# Reading a nanobody interface on a Deinococcus DUF11 domain

The target is a DUF11 domain-containing protein from Deinococcus, possibly one domain of a longer chain. The binder is a nanobody of 117 residues.

Target sequence: MARARVVRAFYLESRNAWAVEIDDLEGIVRAGQQATFTVAADNIGPYLILGVEFSDHLPERTSTVALMVQASRKRGLDRFIGGTVETTDPL

Starting nanobody sequence: EVQLVESGGGLVQPGGSLRLSCVGSGRTSGIFAMGWYRQAPGQEPEFLARILNNGDATYADSVKGRFTISRDLAKSTVYLQMDYLKPEDTAVYYCNAYDNRLRNFAWGQGTQVTVSS

Here is the predicted structure of the unmutated complex.
């Protein structure tokens, strides 16, 4: 089980999935886990985590950590920016 | 802060092997990823391999099948096993570490690898 803050979220048409950038990660995330998102009183999920991506930019840029999350565009995960994501093992 | 020290570089003949080590010290608990890069004179730095704290490893196409990244989390240490070395692998090899809580990198000072007859 892991927990992180949602920094950015955007839908990738070519992958039919959301890229959810995170920071303040506590714990370990991996493909196959499920993601639940919370901001204020709103809660949505769970959604399958398809993968964990890390983008490394040399030498000037901070890298990003992103969860690839299987959810339709209309789920609007960008509404959860500033909120939290929690991960659980599959049922 | 994390400090990184590489070791294991040196001179080796074509076809030979080397094992690089990178030891982290200081505040290592937030490290999400550790990786290896190299830079030859007059060239851009080149990504080689990276391992995440979940064990997922990624390799550049140029080194797949020849290089293997591994780690010892208890020692905050990452390794690069380099096999079938070629003259083109001659470079300074750098280790880095990414902390997702601090959102910053730490870099080692580099270790020279020279592949020559």
């Amino acid at each position: 089980m892991a927990r992180a803050r949602v920094v950015r979220a955007f839908y990738l048409e070519s992958r039919n999935a959301w890229a959810v950038e995170i920071d303040d990660l506590e714990g370990i995330v991996r493909a196959g886990q499920q993601a639940t998102f919370t901001v204020a009183a709103d809660n949505i999920g769970p959604y399958l985590i398809l993968g964990v991506e890390f983008s490394d930019h040399l030498p000037e840029r901070t890298s990003t950590v992103a969860l690839m999350v299987q959810a339709s565009r209309k789920r609007g995960l960008d509404r959860f920016i500033g909120g939290t994501v929690e991960t659980t093992d599959p049922l | 802060e994390v400090q990184l020290v590489e070791s294991g570089g040196g001179l080796v003949q074509p076809g030979g092997s080397l094992r690089l080590s990178c030891v982290g010290s200081g505040r290592t608990s937030g490290i999400f990823a550790m990786g290896w890069y190299r830079q030859a004179p007059g060239q851009e730095p080149e990504f080689l391999a990276r391992i995440l704290n979940n064990g997922d490893a990624t390799y550049a196409d140029s080194v797949k099948g020849r290089f293997t990244i591994s780690r010892d989390l208890a020692k905050s240490t990452v390794y690069l096993q380099m096999d079938y070395l070629k003259p083109e692998d001659t470079a300074v090899y750098y280790c880095n570490a990414y902390d997702n809580r601090l959102r910053n990198f730490a870099w080692g000072q580099g270790t020279q690898v020279t592949v020559s007859s």

Everything said here about binding, structures and outcomes alike, comes from computed structure predictions and not from measurement.

The site on the target combines strand residues (V52, F54, D56, R61, T62, S63, V65) with loop residues (D24 to R30, and L58). It has a greasy center around F54, with acidic D24, E26 and D56 and basic R30 and R61 around it. In the starting model, the binder's F32 and A33 (CDR1), R50 and L52 (CDR2) and Y98 and F105 (CDR3) all contact F54. The binder's N100, R101 and R103 reach the acidic loop, while framework residues Y37 and W107 cover L58.

## 1. F32L/L52F/F105Y

Binding to the target after F32L, L52F and F105Y together is predicted to be much reduced, so the starting design remains the template. All three side chains touch the target's F54 in the template: F32 from CDR1, L52 from CDR2 and F105 from CDR3. The variant's model settles on no reliable pose, and the three substitutions cannot be judged separately.

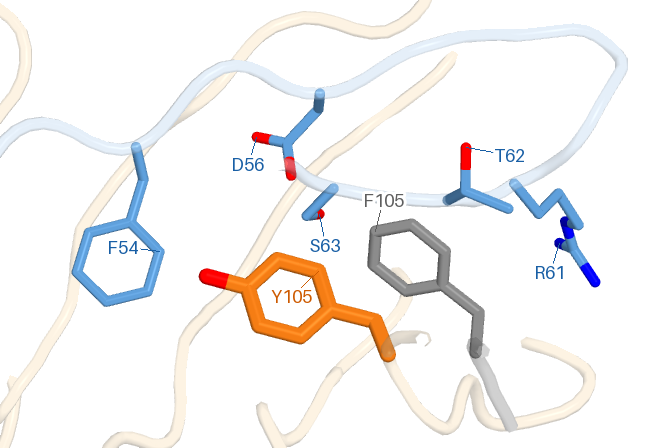
F105Y in close-up, old side chain gray and new one orange, with target residues F54, D56, R61, T62 and S63 in blue. Throughout, dashed lines are the polar contacts of just the one model drawn; some don't hold up in repeat predictions, and the text doesn't count them.

## 2. R103Q

Next to the template, the R103Q variant is predicted to bind the target worse, and it is set aside. In CDR3, R103 forms a salt bridge with the target's D23 but also sits near the like charge of the target's R5. Glutamine is neutral and gives up both interactions. Without a dependable pose for the variant, the contacts leave the cause open.

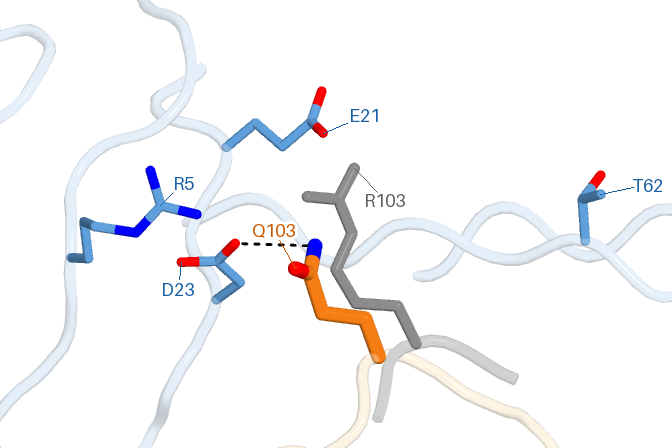
R103Q in close-up, with target residues R5, E21, D23 and T62.

## 3. N53D

With the starting design still the baseline, N53D is predicted to lower affinity for the target by a wide margin; the template does not change. N53, in CDR2, only grazes the target's G27 and I28, and the variant has no trustworthy pose. One plausible reason is charge: aspartate brings a negative group to a loop that already holds D24 and E26.

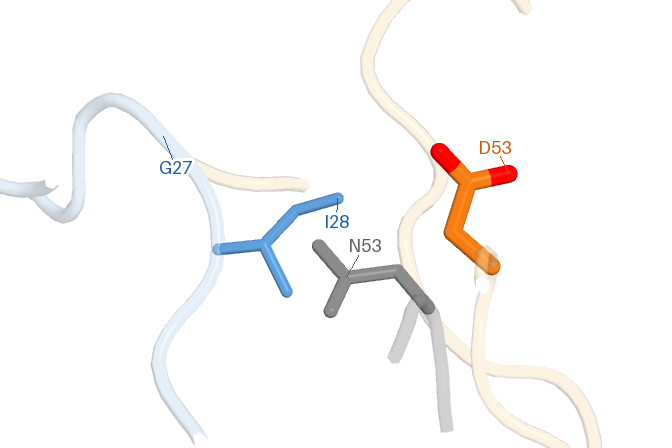
N53D in close-up, with target residues G27 and I28.

## 4. L52M/N54S

For the binder carrying L52M and N54S, both in CDR2, the association with the target is predicted to be strongly favored over the template, and this variant becomes the new template. L52 touches only the target's F54, whereas M52 reaches both V52 and F54. N54 hydrogen-bonds to the backbone of V29; S54 gives that up and rests against R30. Elsewhere, the binder's Y98 gains a hydrogen bond to the target's D56. Methionine's longer, flexible side chain may suit the greasy patch, but the pair was tested only together.

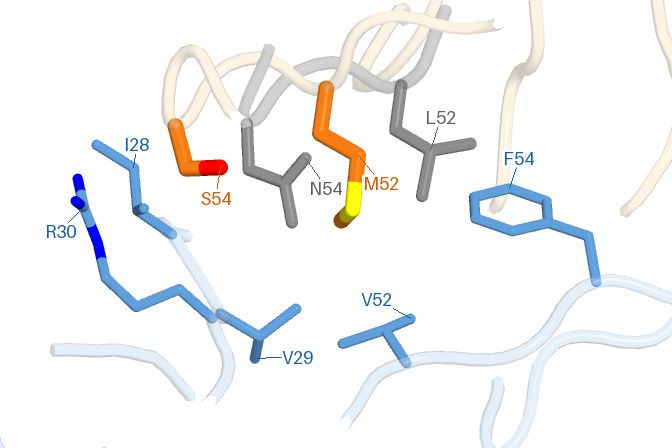
L52M and N54S in close-up, with target residues I28, V29, R30, V52 and F54.

## 5. R50V

Binding to the target after R50V is predicted to be greatly reduced, and the template stays in place. R50, in CDR2, lies against the target's F54. Valine is shorter and uncharged, so it probably cannot cover as much of that ring, nor offer a positive charge near the target's D56. The variant's own pose is unreliable, so this remains an inference.

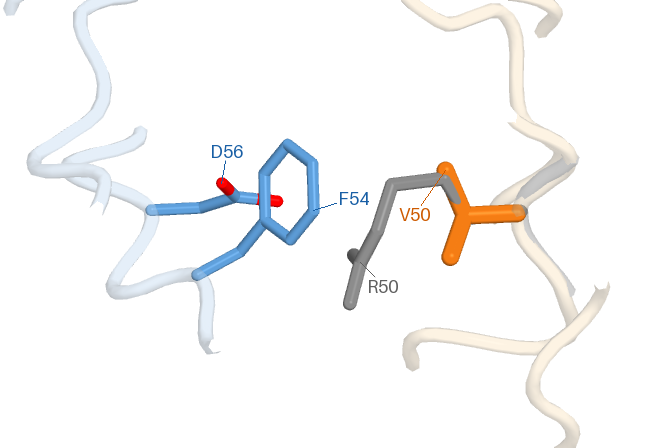
R50V in close-up, the variant laid onto the earlier design's pose, with target residues F54 and D56.

## 6. Y98N

Next to the template, the Y98N variant is predicted to bind the target worse, and it is not carried forward. Y98, in CDR3, contacts F54, D56 and S63 on the target and hydrogen-bonds to D56. N98 keeps only a hydrogen bond to S63. The binder's L102 picks up I22, L25 and V65, but this does not appear to compensate. Asparagine is small and polar, and likely a poor substitute for an aromatic ring against F54.

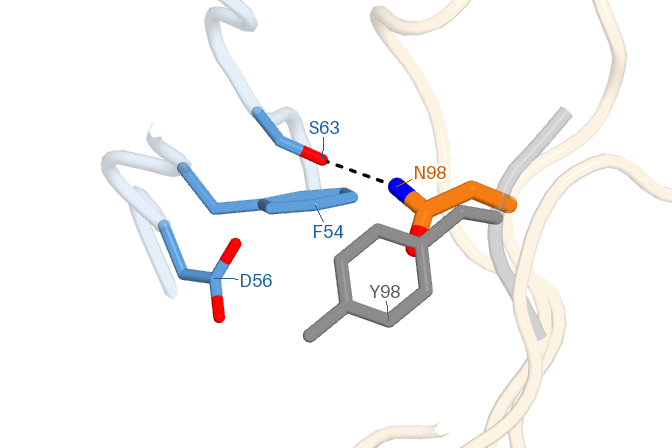
Y98N in close-up, with target residues F54, D56 and S63.

## 7. F32L

With the template as the baseline, F32L alone is predicted to lower affinity for the target substantially, so the template is kept. The CDR1 side chain still touches the same three target residues, L25, F54 and V65. What changes is farther away: the binder's Y98 loses its contact and hydrogen bond with D56. The missing aromatic ring is a reasonable suspect, though the contacts at position 32 do not show why.

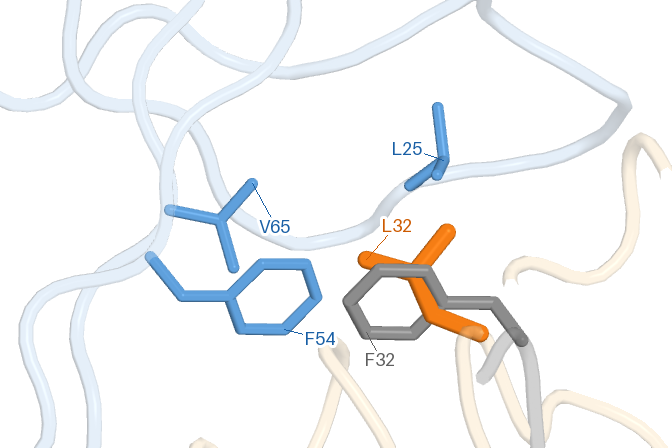
F32L in close-up, with target residues L25, F54 and V65.

## 8. R50N/M52R/F105M

For the binder carrying R50N, M52R and F105M, the association with the target is predicted to be strongly disfavored relative to the template, which remains in use. In the template, R50 and M52 both cover the target's F54, and F105 contacts D56, L58, R61 and T62. No credible pose emerges for the variant. Placing a charged arginine at 52, against V52 and F54, looks unfavorable, but the three effects cannot be separated.

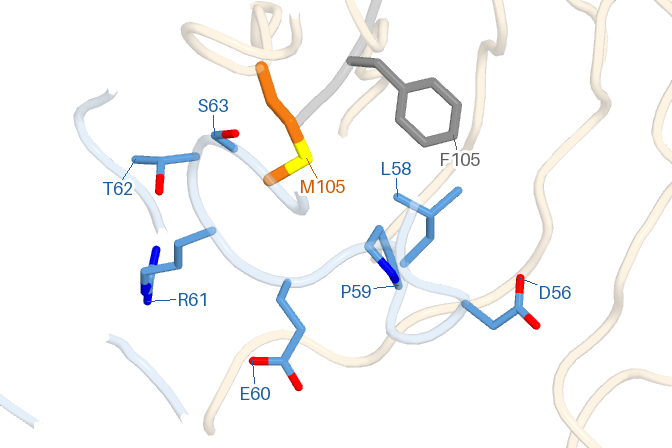
F105M in close-up, with target residues including D56, L58, R61, T62 and S63.

## 9. G30S/M52L

Binding to the target after G30S and M52L is predicted to be much reduced, and the template holds. G30, in CDR1, has no steady contact with the target before or after the change. L52 still touches the target's V52 and F54, just as M52 does. The binder's Y98, however, drops its contact and hydrogen bond with D56. The local contacts do not explain the size of the loss, nor which substitution causes it.

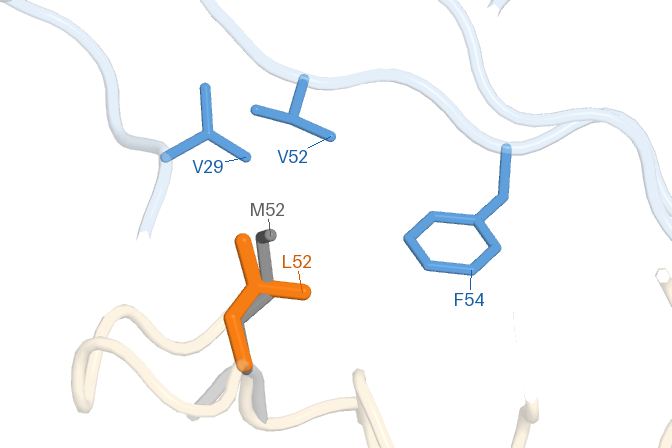
M52L in close-up, with target residues V29, V52 and F54.

## 10. F32L/Y98R/F105A

Next to the template, the F32L/Y98R/F105A variant is predicted to bind the target far worse, and it is dropped. The template's F32, Y98 and F105 give it three aromatic contacts across the target's L25, F54, D56, L58 and V65. All three rings go at once, and the model finds no convincing pose. Lost aromatic surface is the likely theme, without a verdict on any single position.

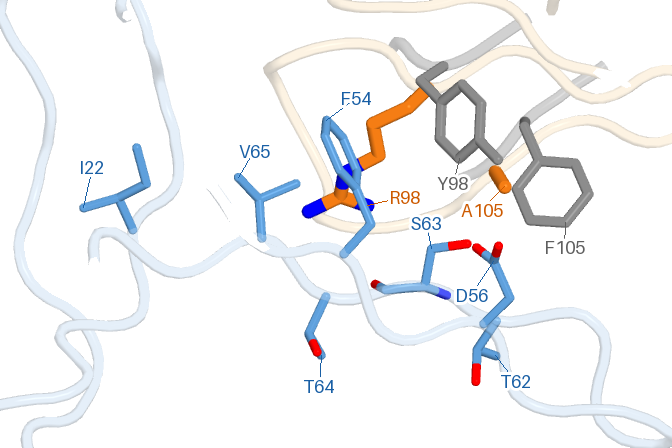
Y98R and F105A in close-up, with target residues including F54, D56, T62, S63 and V65.

## 11. S54A/Y98N

With the template as the baseline, S54A plus Y98N is predicted to lower affinity for the target by a large margin; the template is unchanged. A54, in CDR2, makes only faint contact with I28, V29 and R30, where S54 rests on R30. N98 again keeps just a hydrogen bond to S63. The CDR3 contacts of the binder's N100 and R103 with D24, D23 and S63 also weaken. Losing the tyrosine ring probably contributes, but alanine's share is unknown.

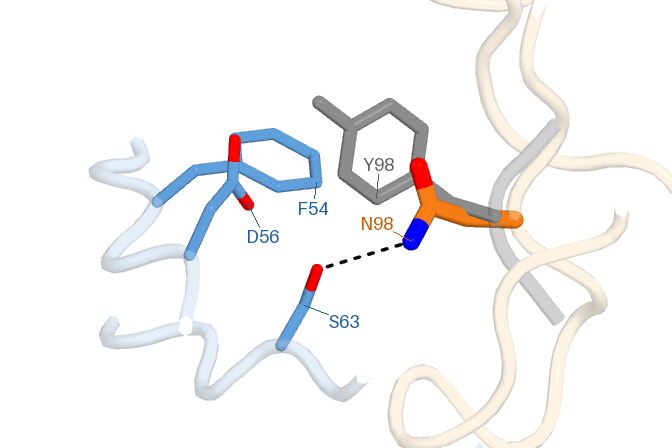
Y98N in close-up, with target residues F54, D56 and S63.

## 12. D56Y/N104K/F105Y

For the binder carrying D56Y, N104K and F105Y, the association with the target is predicted to be strongly disfavored relative to the template, which carries on. The binder's D56 (CDR2) lies near R30 and A31 of the target, and N104 (CDR3) lies near R61 and T62. Lysine at 104 puts a positive charge close to the target's R61, which may repel it. The pose is unreliable, so the blame cannot be divided.

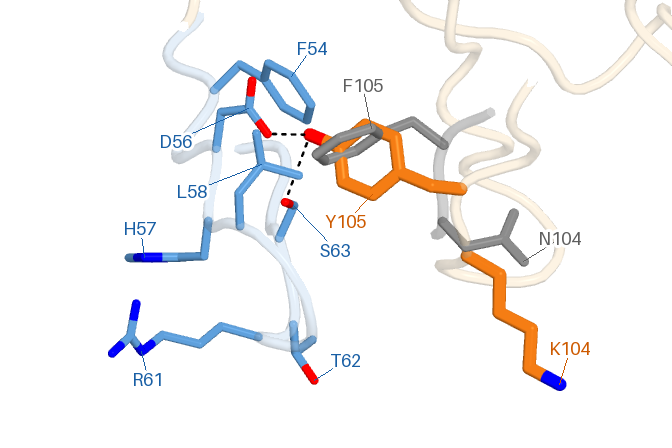
N104K and F105Y in close-up, with target residues including D56, L58, R61, T62 and S63.

## 13. F105D

Binding to the target after F105D is predicted to be greatly reduced, and the template stands. F105 touches D56, L58, R61 and T62, and its backbone hydrogen-bonds with that of R61. D105 retains only a hydrogen bond to S63, and the binder's M52 loses V52 and F54. Aspartate is charged and small, so it cannot replace the greasy contact with L58, and it probably repels the target's D56.

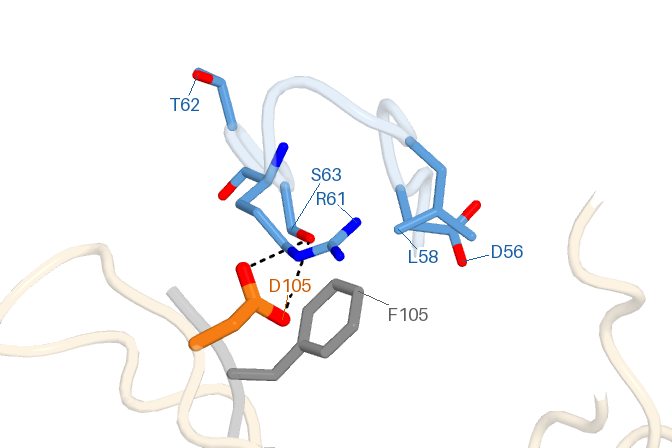
F105D in close-up, with target residues D56, L58, R61, T62 and S63.

## 14. F32I/S54Y/F105Q

Next to the template, the F32I/S54Y/F105Q variant is predicted to bind the target far worse, so it goes no further. I32 keeps L25 but loses F54 and V65. Y54 gains I28 and a hydrogen bond to the backbone of V29, and Q105 gains hydrogen bonds to D56 and to the backbone of T62. The added polar contacts do not rescue the variant; the lost greasy cover over F54 may outweigh them.

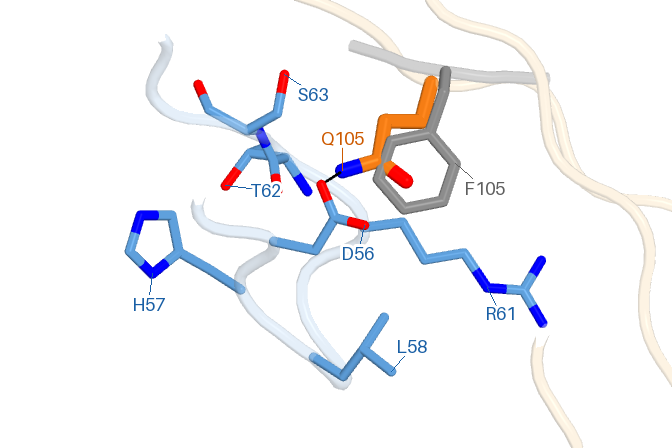
F105Q in close-up, with target residues including D56, L58, R61, T62 and S63.

## 15. F105P

With the template as the baseline, F105P is predicted to lower affinity for the target, and the template is retained. P105 touches only T62, losing D56, L58, R61 and the backbone hydrogen bond with R61. The binder's Y98 also moves off D56. Proline has a smaller side chain and no backbone NH to offer, which plausibly accounts for the thinner contact.

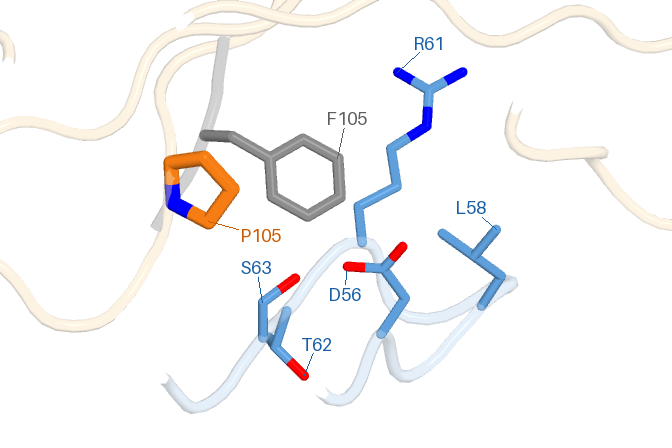
F105P in close-up, with target residues D56, L58, R61, T62 and S63.

## 16. N100R/L102T/F105L

For the binder carrying N100R, L102T and F105L, all in CDR3, the association with the target is predicted to be favored over the template, and the variant becomes the new template. R100 keeps the backbone hydrogen bond with D24 and adds salt bridges to D24 and E26. Position 102 has no steady contact either way. L105 gives up L58 but keeps D56, R61, T62 and the backbone hydrogen bond with R61. Opposite charges at position 100 offer a likely reason, though the three substitutions arrive together.

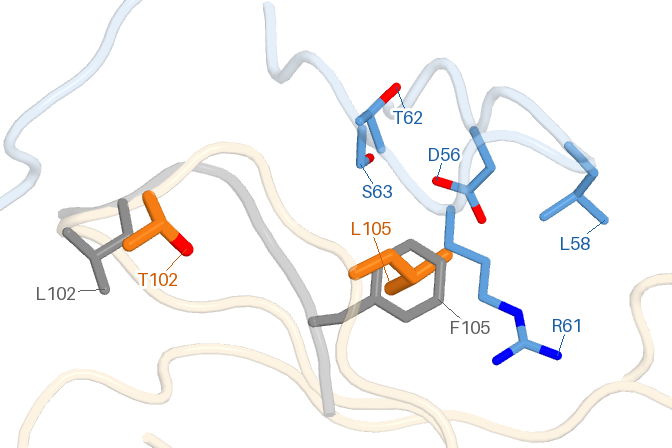
L102T and F105L in close-up, with target residues D56, L58, R61, T62 and S63.

## 17. F32S

Binding to the target after F32S is predicted to be much reduced, leaving the template as it was. F32 covers the target's L25, F54 and V65. Serine is small and polar, so it likely leaves this greasy surface exposed. The variant's model gives no dependable pose to check that against.

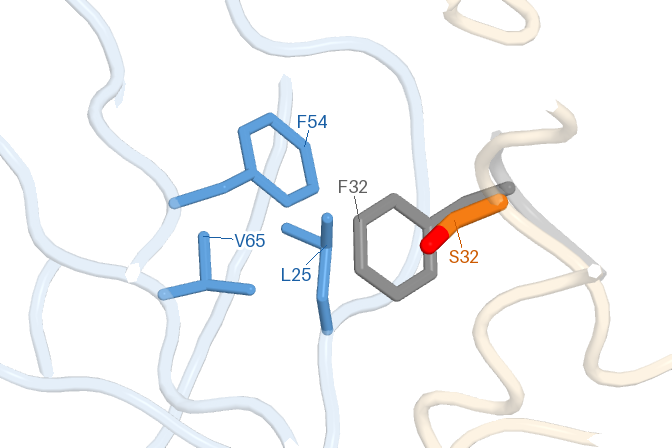
F32S in close-up, the variant laid onto the earlier design's pose, with target residues L25, F54 and V65.

## 18. R103P

Next to the template, the R103P variant is predicted to bind the target better, and it takes over as the template. R103 forms salt bridges with E21 and D23, and P103 loses them, keeping the backbone hydrogen bond with S63. Meanwhile, the binder's R50 gains a salt bridge with D56, and R100 now also rests on D24. With R100 already supplying positive charge to the acidic loop, the charge at 103 may be dispensable.

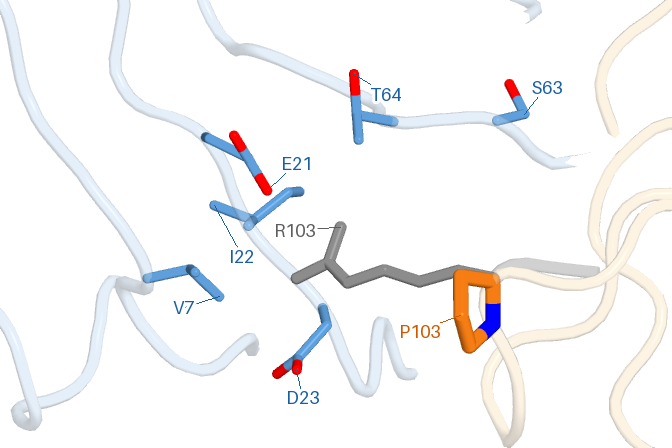
R103P in close-up, with target residues including E21, I22, D23 and S63.

## 19. F32L/P103R

With the template as the baseline, F32L plus P103R is predicted to lower affinity for the target, so the template is kept. L32 touches the same L25, F54 and V65, and R103 has the same backbone hydrogen bond with S63 but no salt bridge. The binder's Y98 again loses D56, and N53 loses its hydrogen bond to the backbone of G27. Loss of the F32 ring may contribute, but the pair does not isolate it.

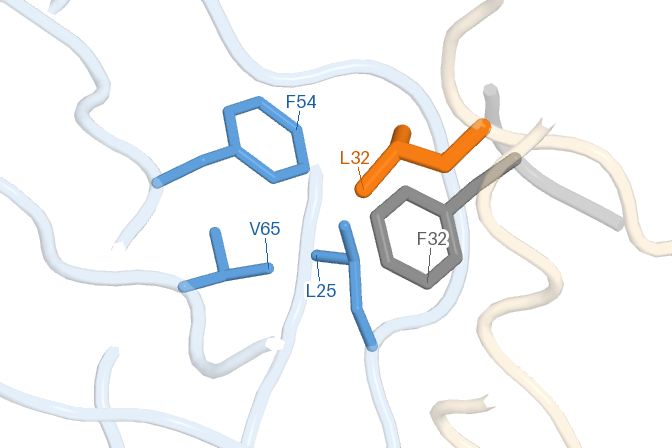
F32L in close-up, with target residues L25, F54 and V65.

## The final design and what this target wants

The overall best is the R103P variant, which also carries L52M, N54S, N100R, L102T and F105L. It is predicted to bind far better than the starting design.

Final nanobody sequence: EVQLVESGGGLVQPGGSLRLSCVGSGRTSGIFAMGWYRQAPGQEPEFLARIMNSGDATYADSVKGRFTISRDLAKSTVYLQMDYLKPEDTAVYYCNAYDRRTPNLAWGQGTQVTVSS

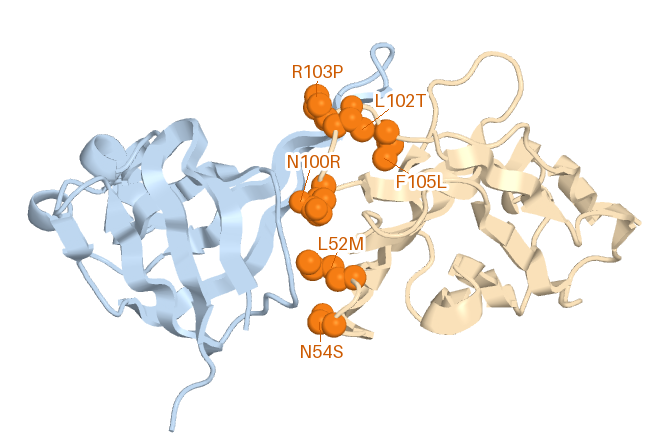
The whole final complex, target pale blue and binder pale orange, with side chains that differ from the start shown as orange spheres.

The predictions favor an aromatic, greasy center over F54. Phenylalanine at 32 is the clearest case: leucine and serine each fail alone, even though leucine keeps the same contacts. Tyrosine at 98 joins F54 to D56, and asparagine there is disfavored on its own. Several disfavored variants lose the contact between Y98 and D56, so it is worth preserving, though this is only an association. At 52, methionine belongs to a favored pair, while phenylalanine, arginine and leucine appear only in disfavored combinations.

Around that center, charge should be matched to the target. Arginine at 50 covers F54 and, in the final model, pairs with D56; valine there is strongly disfavored. Arginine at 100 faces D24 and E26, although its benefit is not separated from L102T and F105L. Asparagine at 53 is best left alone, since aspartate is strongly disfavored. Serine at 54 is favored only alongside L52M.

Position 105 seems to want a greasy side chain with its backbone bonded to R61. Leucine works within a favored combination, while aspartate and proline fail alone. Position 103 depends on context: glutamine is disfavored in the starting design, yet proline is favored once R100 is present. The predictions therefore advise against polar or acidic side chains facing F54 and L58, added negative charge near D24 and E26, and trading away the aromatic rings at 32 and 98.